The target is a GIY-YIG nuclease family protein from the Bacteroidota/Chlorobiota group, or possibly one domain of it: MNFVYVLKSQQDGKRYIGLTNNLEKRLRQHNSGKVKSTKNRRPFSLVYYEEFEDRSEAAQREKFFKTGKGREFLNNKLMVL

The starting binder is an antibody Fv: VH: QVQLVQSGAELKKPGSSVKVSCKASGYTSDVYAINWVKQAPGQGLEWIGRINENFDILHYNQDFKDKATLTVDKSTNTAYMELSSLRSEDTAVYYCARSYVFTIYDWGQGTLVTVSS VL: DIQMTQSPSTLSASVGDRVTITCKASENVDEELSWYQQKPGKAPKLLIYGADYLQTGVPSRFSGSGSGTDFTLTISSLQPDDFATYYCGQTYSSVNTFGQGTKVEVK

Numbering runs sequentially along each chain, without an antibody numbering scheme. Binder residues are labelled heavy or light, and the others belong to the target. Nothing here is measured: every structure and every effect on binding is a prediction.

The site has a largely hydrophobic part and a polar part. The heavy chain covers the first, with heavy Tyr100, Val101 and Phe102 of CDR-H3 lying against target Phe3, Leu23, Glu24, Leu27 and Leu46, where a helix meets the strands. Heavy Val31, Phe55 and Ile57 follow the target strand from Leu46 to Glu51, and heavy Asp30 rests on the target's terminal Leu81. Hydrogen bonds join heavy Asn54 to target Lys77, heavy His59 to target Glu51, and heavy Thr103 to target Glu24.

The light chain takes the polar part. Light Asp30, Glu31 and Glu32 of CDR-L1 form hydrogen bonds and salt bridges with target Asn22, Lys25 and Arg28, and light Tyr53 leans on that arginine. Each mutant is compared with the reference, the best design up to that point.

The first mutant changes heavy aspartate 30 to methionine and heavy alanine 33 to serine, and is predicted to perform better against the target than the starting design. In CDR-H1, the methionine gives up the aspartate's contact with target Leu81 and only grazes Lys77. The serine just reaches target Tyr49, where alanine had no lasting contact. Such faint contacts do not explain the gain, and neither swap can be credited alone. Both enter the reference.

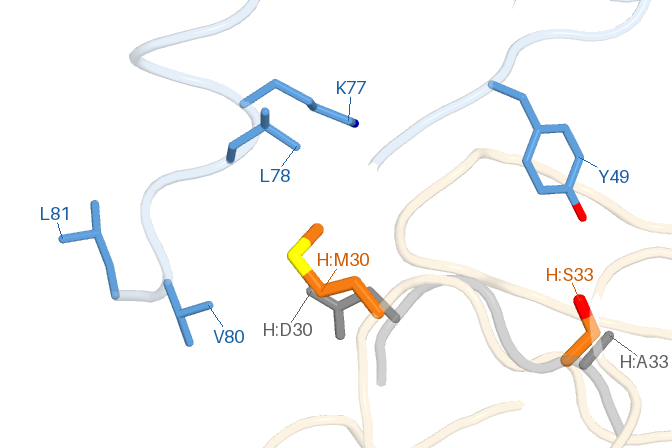
Heavy aspartate 30 to methionine and alanine 33 to serine near target Tyr49, Lys77 and Leu81, with old side chains gray, new ones orange and target residues blue. These views use one predicted model apiece and draw its polar contacts as dashes; a bond that most other predictions lack is treated as absent in the text.

After light serine 94 to proline, predicted binding is essentially unchanged. The serine in CDR-L3 brushes target Met1, and the proline ring settles against it more fully. Chain ends are often mobile, which may be why the extra contact is worth so little. Serine stays.

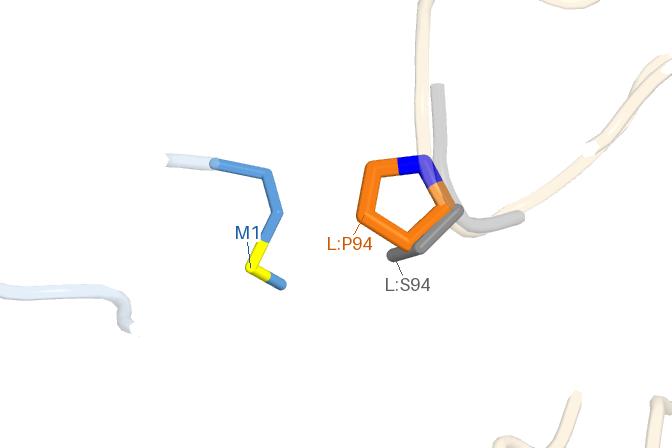
Light serine 94 to proline, beside target Met1.

With heavy phenylalanine 55 to glycine and light tyrosine 53 to tryptophan, modelled binding is about the same. Glycine loses the ring's contacts with target Tyr48 and Tyr49, and tryptophan does not keep the tyrosine's hold on target Arg28. The binder shifts, shedding further contacts along the strand and at target Lys77, while heavy Ser29 finds hydrogen bonds to target Gln10 and heavy Met30 meets target Phe44. These new contacts may offset the losses, so the tie does not show that the original rings are idle. Neither swap is kept.

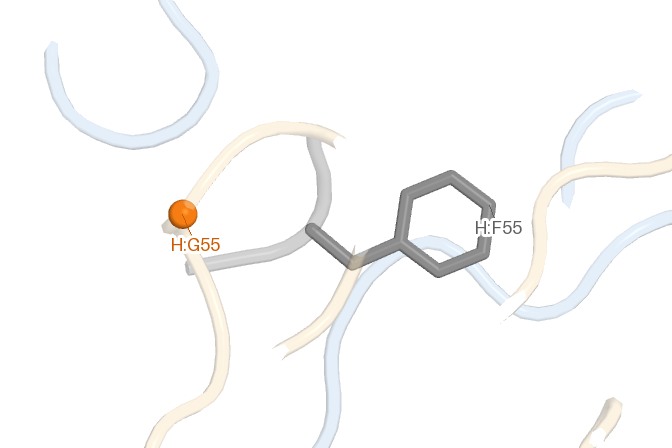
Heavy phenylalanine 55 to glycine, with the old binder laid onto the new pose and no target residue near enough to draw.

Following heavy phenylalanine 55 to tyrosine and heavy tyrosine 100 to aspartate, the complex is predicted to be far less stable. In the reference, the first ring lies on target Tyr48 and Tyr49 and the second on target Leu46. The mutant cannot be placed reliably, so its contacts are unknown. A carboxylate facing a leucine is a plausible cause, though the added hydroxyl at heavy 55 may contribute. The reference stands.

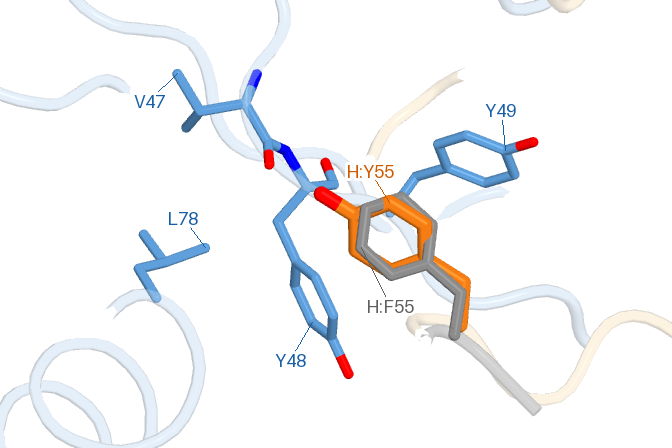
Heavy phenylalanine 55 to tyrosine, laid onto the earlier design's pose near target Val47, Tyr48, Tyr49 and Leu78.

Light tyrosine 92 to aspartate compromises predicted affinity. The tyrosine lies against target Asn22, which the shorter aspartate hardly reaches. Lost packing is the simplest reading, and another negative charge near the acidic CDR-L1 may also be unwelcome. The swap is dropped.

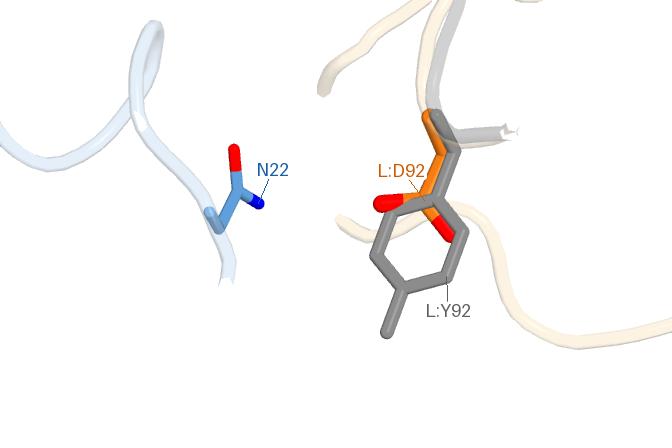
Light tyrosine 92 to aspartate, beside target Asn22.

For the heavy valine 31 to tyrosine mutant, computed affinity falls sharply. Valine fits against target Leu46 and Val47, whereas tyrosine lies on Ser45 and Val47. CDR-H2 also changes partners: heavy Phe55 leaves target Tyr49 for Val47 and Leu78, heavy Ile57 leaves target Glu51, and target Lys77 trades its backbone hydrogen bond with heavy Asn54 for a salt bridge with heavy Asp56. The ring seems too large to fit without displacing its neighbours, and valine is retained.

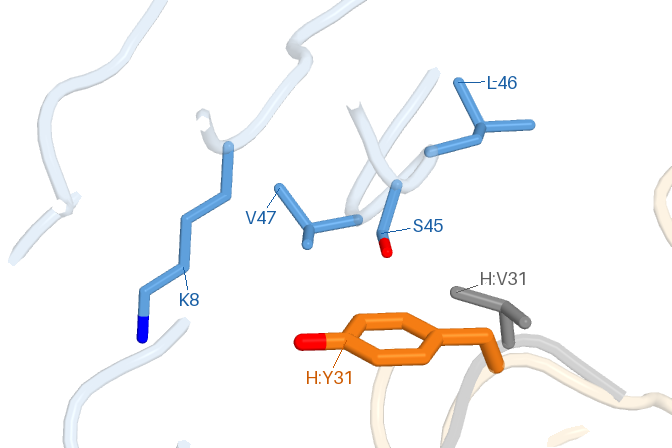
Heavy valine 31 to tyrosine near target Lys8, Ser45, Leu46 and Val47, with the old binder laid onto the new pose.

The heavy phenylalanine 55 to tryptophan form is predicted to perform far worse than the reference. The indole keeps target Tyr48 and Tyr49 and adds Val47, but heavy Ile57 again parts from target Glu51, and heavy Asn54 from target Lys77. New links from heavy Asp56 to that lysine and from light Thr91 to target Glu24 apparently fail to compensate. Extra bulk probably disturbs how CDR-H2 sits on the strand, and the swap is discarded.

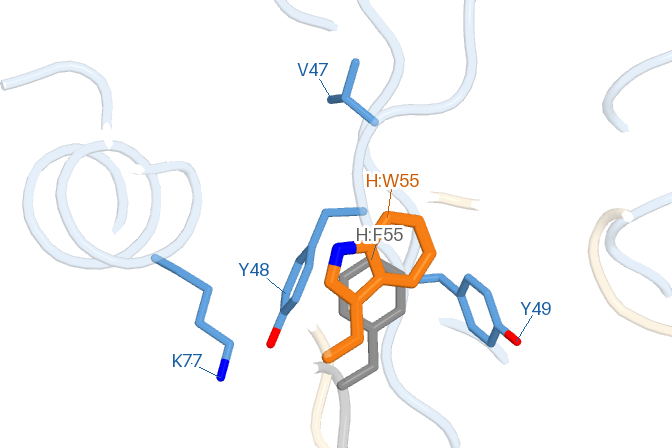
Heavy phenylalanine 55 to tryptophan, with target Val47, Tyr48, Tyr49 and Lys77.

After heavy tyrosine 100 to serine, light glutamate 31 to tyrosine and light threonine 91 to valine, expected binding is greatly reduced. The swaps remove the ring that covers target Leu46, the charge that pairs with target Lys25, and a hydroxyl side chain that skims target Glu24. No dependable model of this complex emerges. Either of the first two losses could be costly, but their shares cannot be separated, and none of the swaps is kept.

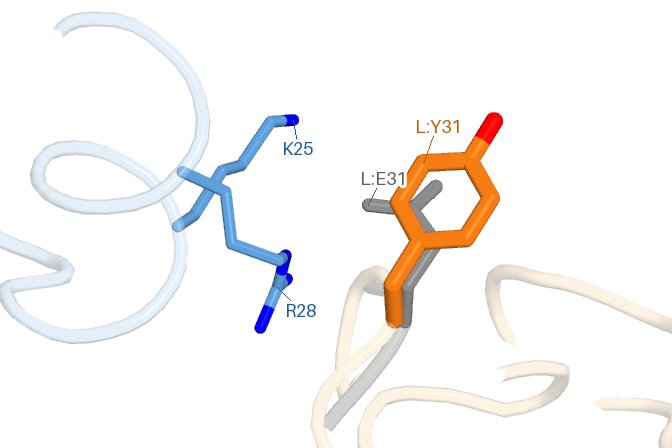
Light glutamate 31 to tyrosine, laid onto the earlier design's pose near target Lys25 and Arg28.

With heavy valine 101 to leucine, light glutamate 32 to aspartate and light tyrosine 92 to leucine, predicted binding is much worse. Heavy Leu101 keeps target Leu23 and Glu24 and extends to Leu46 and Tyr49, while heavy Tyr100 loses target Leu46 and heavy Ile57 loses target Glu51. Both new light residues still meet target Asn22, and the salt bridge to Arg28 survives. Crowding by the larger CDR-H3 side chain is a reasonable suspicion, though no mutant isolates it. The reference is unchanged.

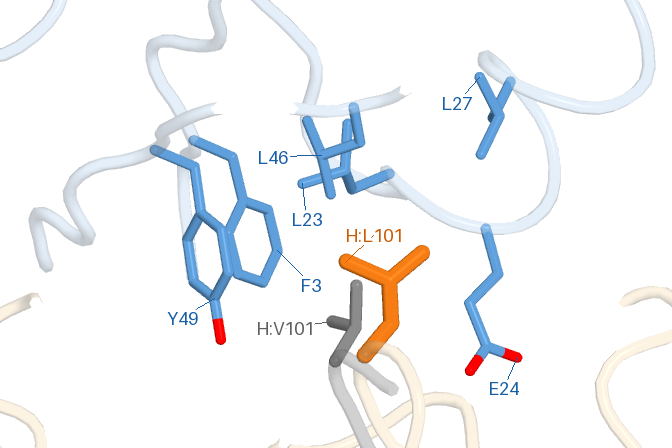
Heavy valine 101 to leucine among target Phe3, Leu23, Glu24, Leu27, Leu46 and Tyr49.

Following heavy isoleucine 57 to arginine and heavy phenylalanine 102 to arginine, the modelled complex is less stable. Heavy Arg57 still lies on target Tyr49 and Glu51 and adds hydrogen bonds to the tyrosine. Heavy Arg102 stays on target Phe3 and gains a backbone hydrogen bond to Glu24. Heavy Met30 also gains contacts, but heavy Phe55 loses target Tyr49 and heavy Asn54 loses target Lys77. The added bonds may not repay the cost of partly burying the charges. Neither arginine is adopted.

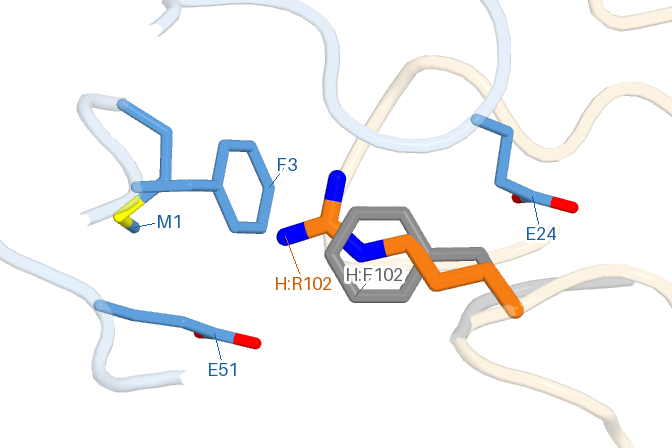
Heavy phenylalanine 102 to arginine, with target Met1, Phe3, Glu24 and Glu51.

Heavy tyrosine 100 to phenylalanine improves predicted affinity. The reference tyrosine rests on target Leu46, while phenylalanine reaches both Leu27 and Leu46. Only the hydroxyl differs, which suggests that this leucine surface prefers a wholly nonpolar ring, with no polar group to pull out of water. That reading also fits the poor results of the mutants carrying aspartate or serine here. Heavy Phe100 joins the reference.

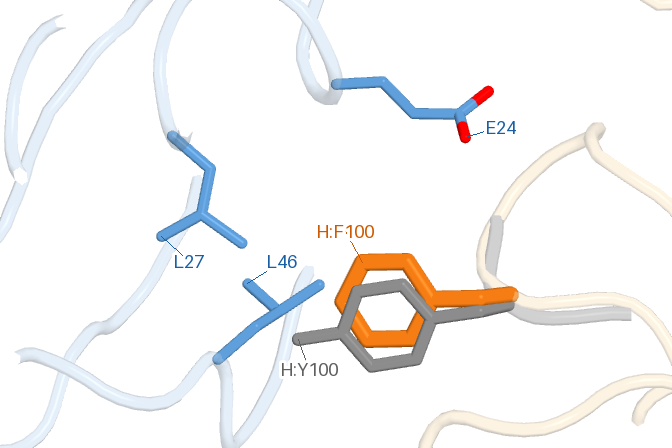
Heavy tyrosine 100 to phenylalanine, with target Glu24, Leu27 and Leu46.

For the mutant combining heavy methionine 30 to asparagine, heavy phenylalanine 55 to leucine and light tyrosine 92 to arginine, computed affinity rises. Heavy Asn30 exchanges a glancing contact with target Lys77 for packing against Leu81, and heavy Leu55 holds target Tyr48 and Tyr49 with less bulk. Light Tyr92 only grazes target Asn22 in the current reference, whereas arginine lies along it and hydrogen bonds to the backbone of target Asn21. Heavy Val31 also gains target Tyr49, and heavy Asn54 gains target Leu81. Any of the swaps could be responsible, and all three are carried forward.

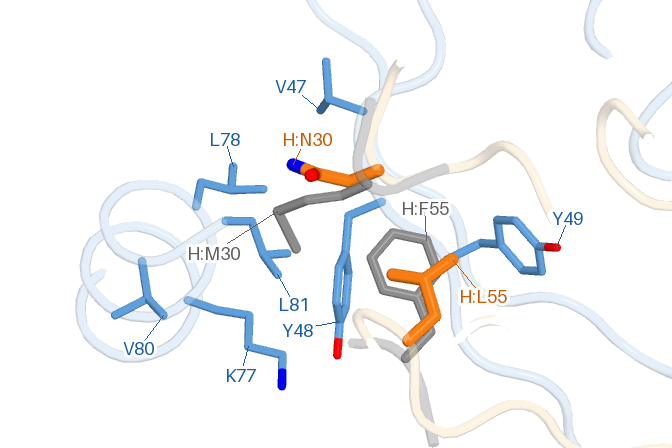
Heavy phenylalanine 55 to leucine and methionine 30 to asparagine, near target Tyr48, Tyr49, Lys77 and Leu81.

The form with heavy serine 29 to asparagine, heavy valine 101 to threonine and heavy phenylalanine 102 to valine is predicted to perform far worse than the reference. Heavy 29 has no lasting target contact before or after. The other two positions gain hydrogen bonds to target Glu24, but both let go of target Phe3. Uncovering that aromatic ring is the likely cost, and polar contacts appear to be a poor substitute. The swaps are set aside.

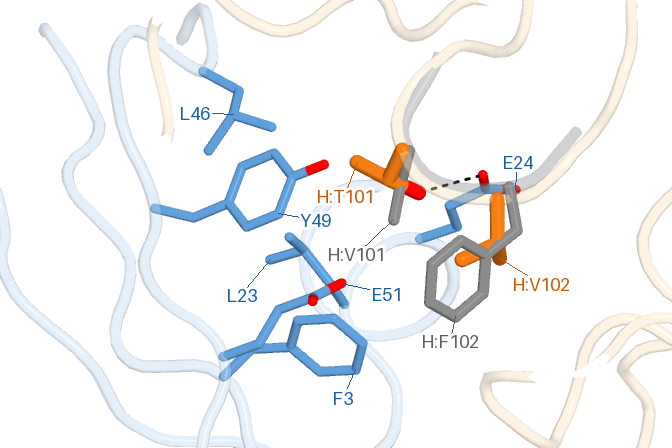
Heavy valine 101 to threonine and phenylalanine 102 to valine, near target Phe3, Leu23, Glu24 and Tyr49.

After light serine 94 to tyrosine, expected binding is about unchanged. Like proline earlier, tyrosine turns a faint touch on target Met1 into fuller packing, and this time light Glu32 loses its hydrogen bond to target Asn22. Together the two mutants suggest that covering the target's first residue offers little. Serine again stays.

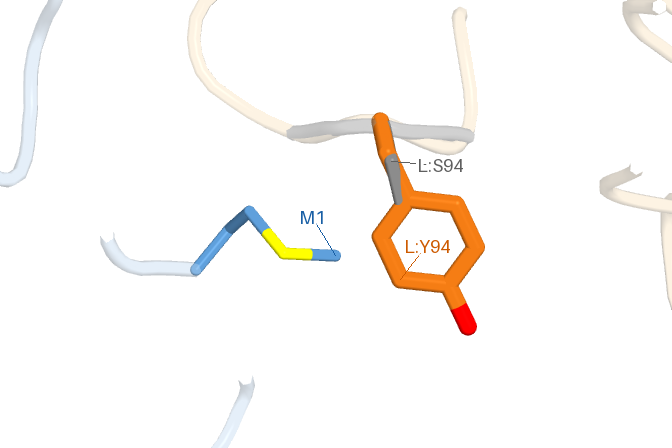
Light serine 94 to tyrosine, beside target Met1.

With heavy asparagine 54 to valine, modelled binding is practically unaffected. Valine keeps the contact with target Leu81 and restores a backbone hydrogen bond to target Lys77, which needs no polar side chain. The contacts do not explain why that bond brings no gain. The reference keeps asparagine.

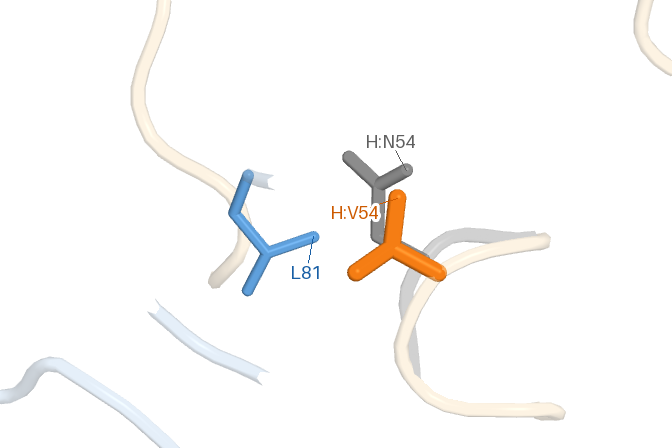
Heavy asparagine 54 to valine, beside target Leu81.

Following heavy histidine 59 to asparagine and light threonine 91 to arginine, the complex is predicted to be much less stable. The shorter asparagine loses the histidine's hydrogen bond to target Glu51. Arginine, despite its complementary charge, forms no salt bridge with target Glu24 and loses even the threonine's slight contact. Heavy Val101 also comes away from target Tyr49. The lost bond, a poorly accommodated arginine or both could account for the drop, and neither swap is kept.

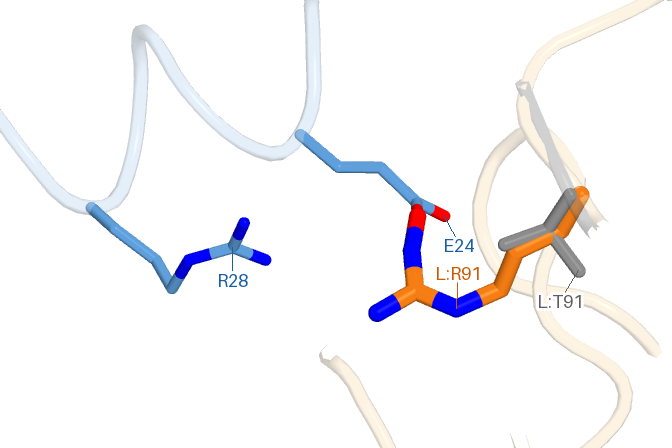
Light threonine 91 to arginine, with target Glu24 and Arg28.

The best design overall is the reference set by the twelfth mutant: VH: QVQLVQSGAELKKPGSSVKVSCKASGYTSNVYSINWVKQAPGQGLEWIGRINENLDILHYNQDFKDKATLTVDKSTNTAYMELSSLRSEDTAVYYCARSFVFTIYDWGQGTLVTVSS VL: DIQMTQSPSTLSASVGDRVTITCKASENVDEELSWYQQKPGKAPKLLIYGADYLQTGVPSRFSGSGSGTDFTLTISSLQPDDFATYYCGQTRSSVNTFGQGTKVEVK

It differs from the start at heavy Asn30, Ser33, Leu55 and Phe100 and at light Arg92. It is predicted to bind far better than the starting design, and its interface is modelled with confidence.

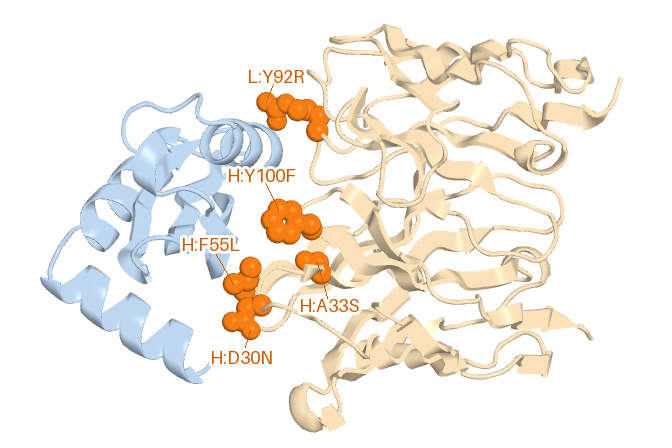
The whole final complex, with the target pale blue, the binder pale orange and the side chains that differ from the start as orange spheres.

The predictions favor a nonpolar, closely fitted CDR-H3: phenylalanine at heavy 100 on target Leu27 and Leu46, with valine at heavy 101 and phenylalanine at heavy 102 covering target Phe3. Heavy Phe100 is the only gain traced to a single swap. Along the target strand from Leu46 to Glu51, they favor modest hydrophobic side chains, namely heavy Val31, Leu55 and Ile57, with heavy His59 as a hydrogen-bond partner for the glutamate. On the polar side, the favored design keeps acidic light 30 to 32 facing target Asn22, Lys25 and Arg28, and a long side chain such as arginine at light 92 reaching target Asn21 and Asn22. Several of these preferences rest on combined swaps and are correspondingly less certain.

The predictions disfavor tyrosine at heavy 31, tryptophan at heavy 55 and aspartate at light 92, each tested alone, as well as every combination that puts a charged or small polar residue at heavy 100 to 102. Light 94 and heavy 54 tolerate the swaps tried but gain nothing from them. On this target, an added contact is not expected to help if it unseats the neighbouring hydrophobic packing.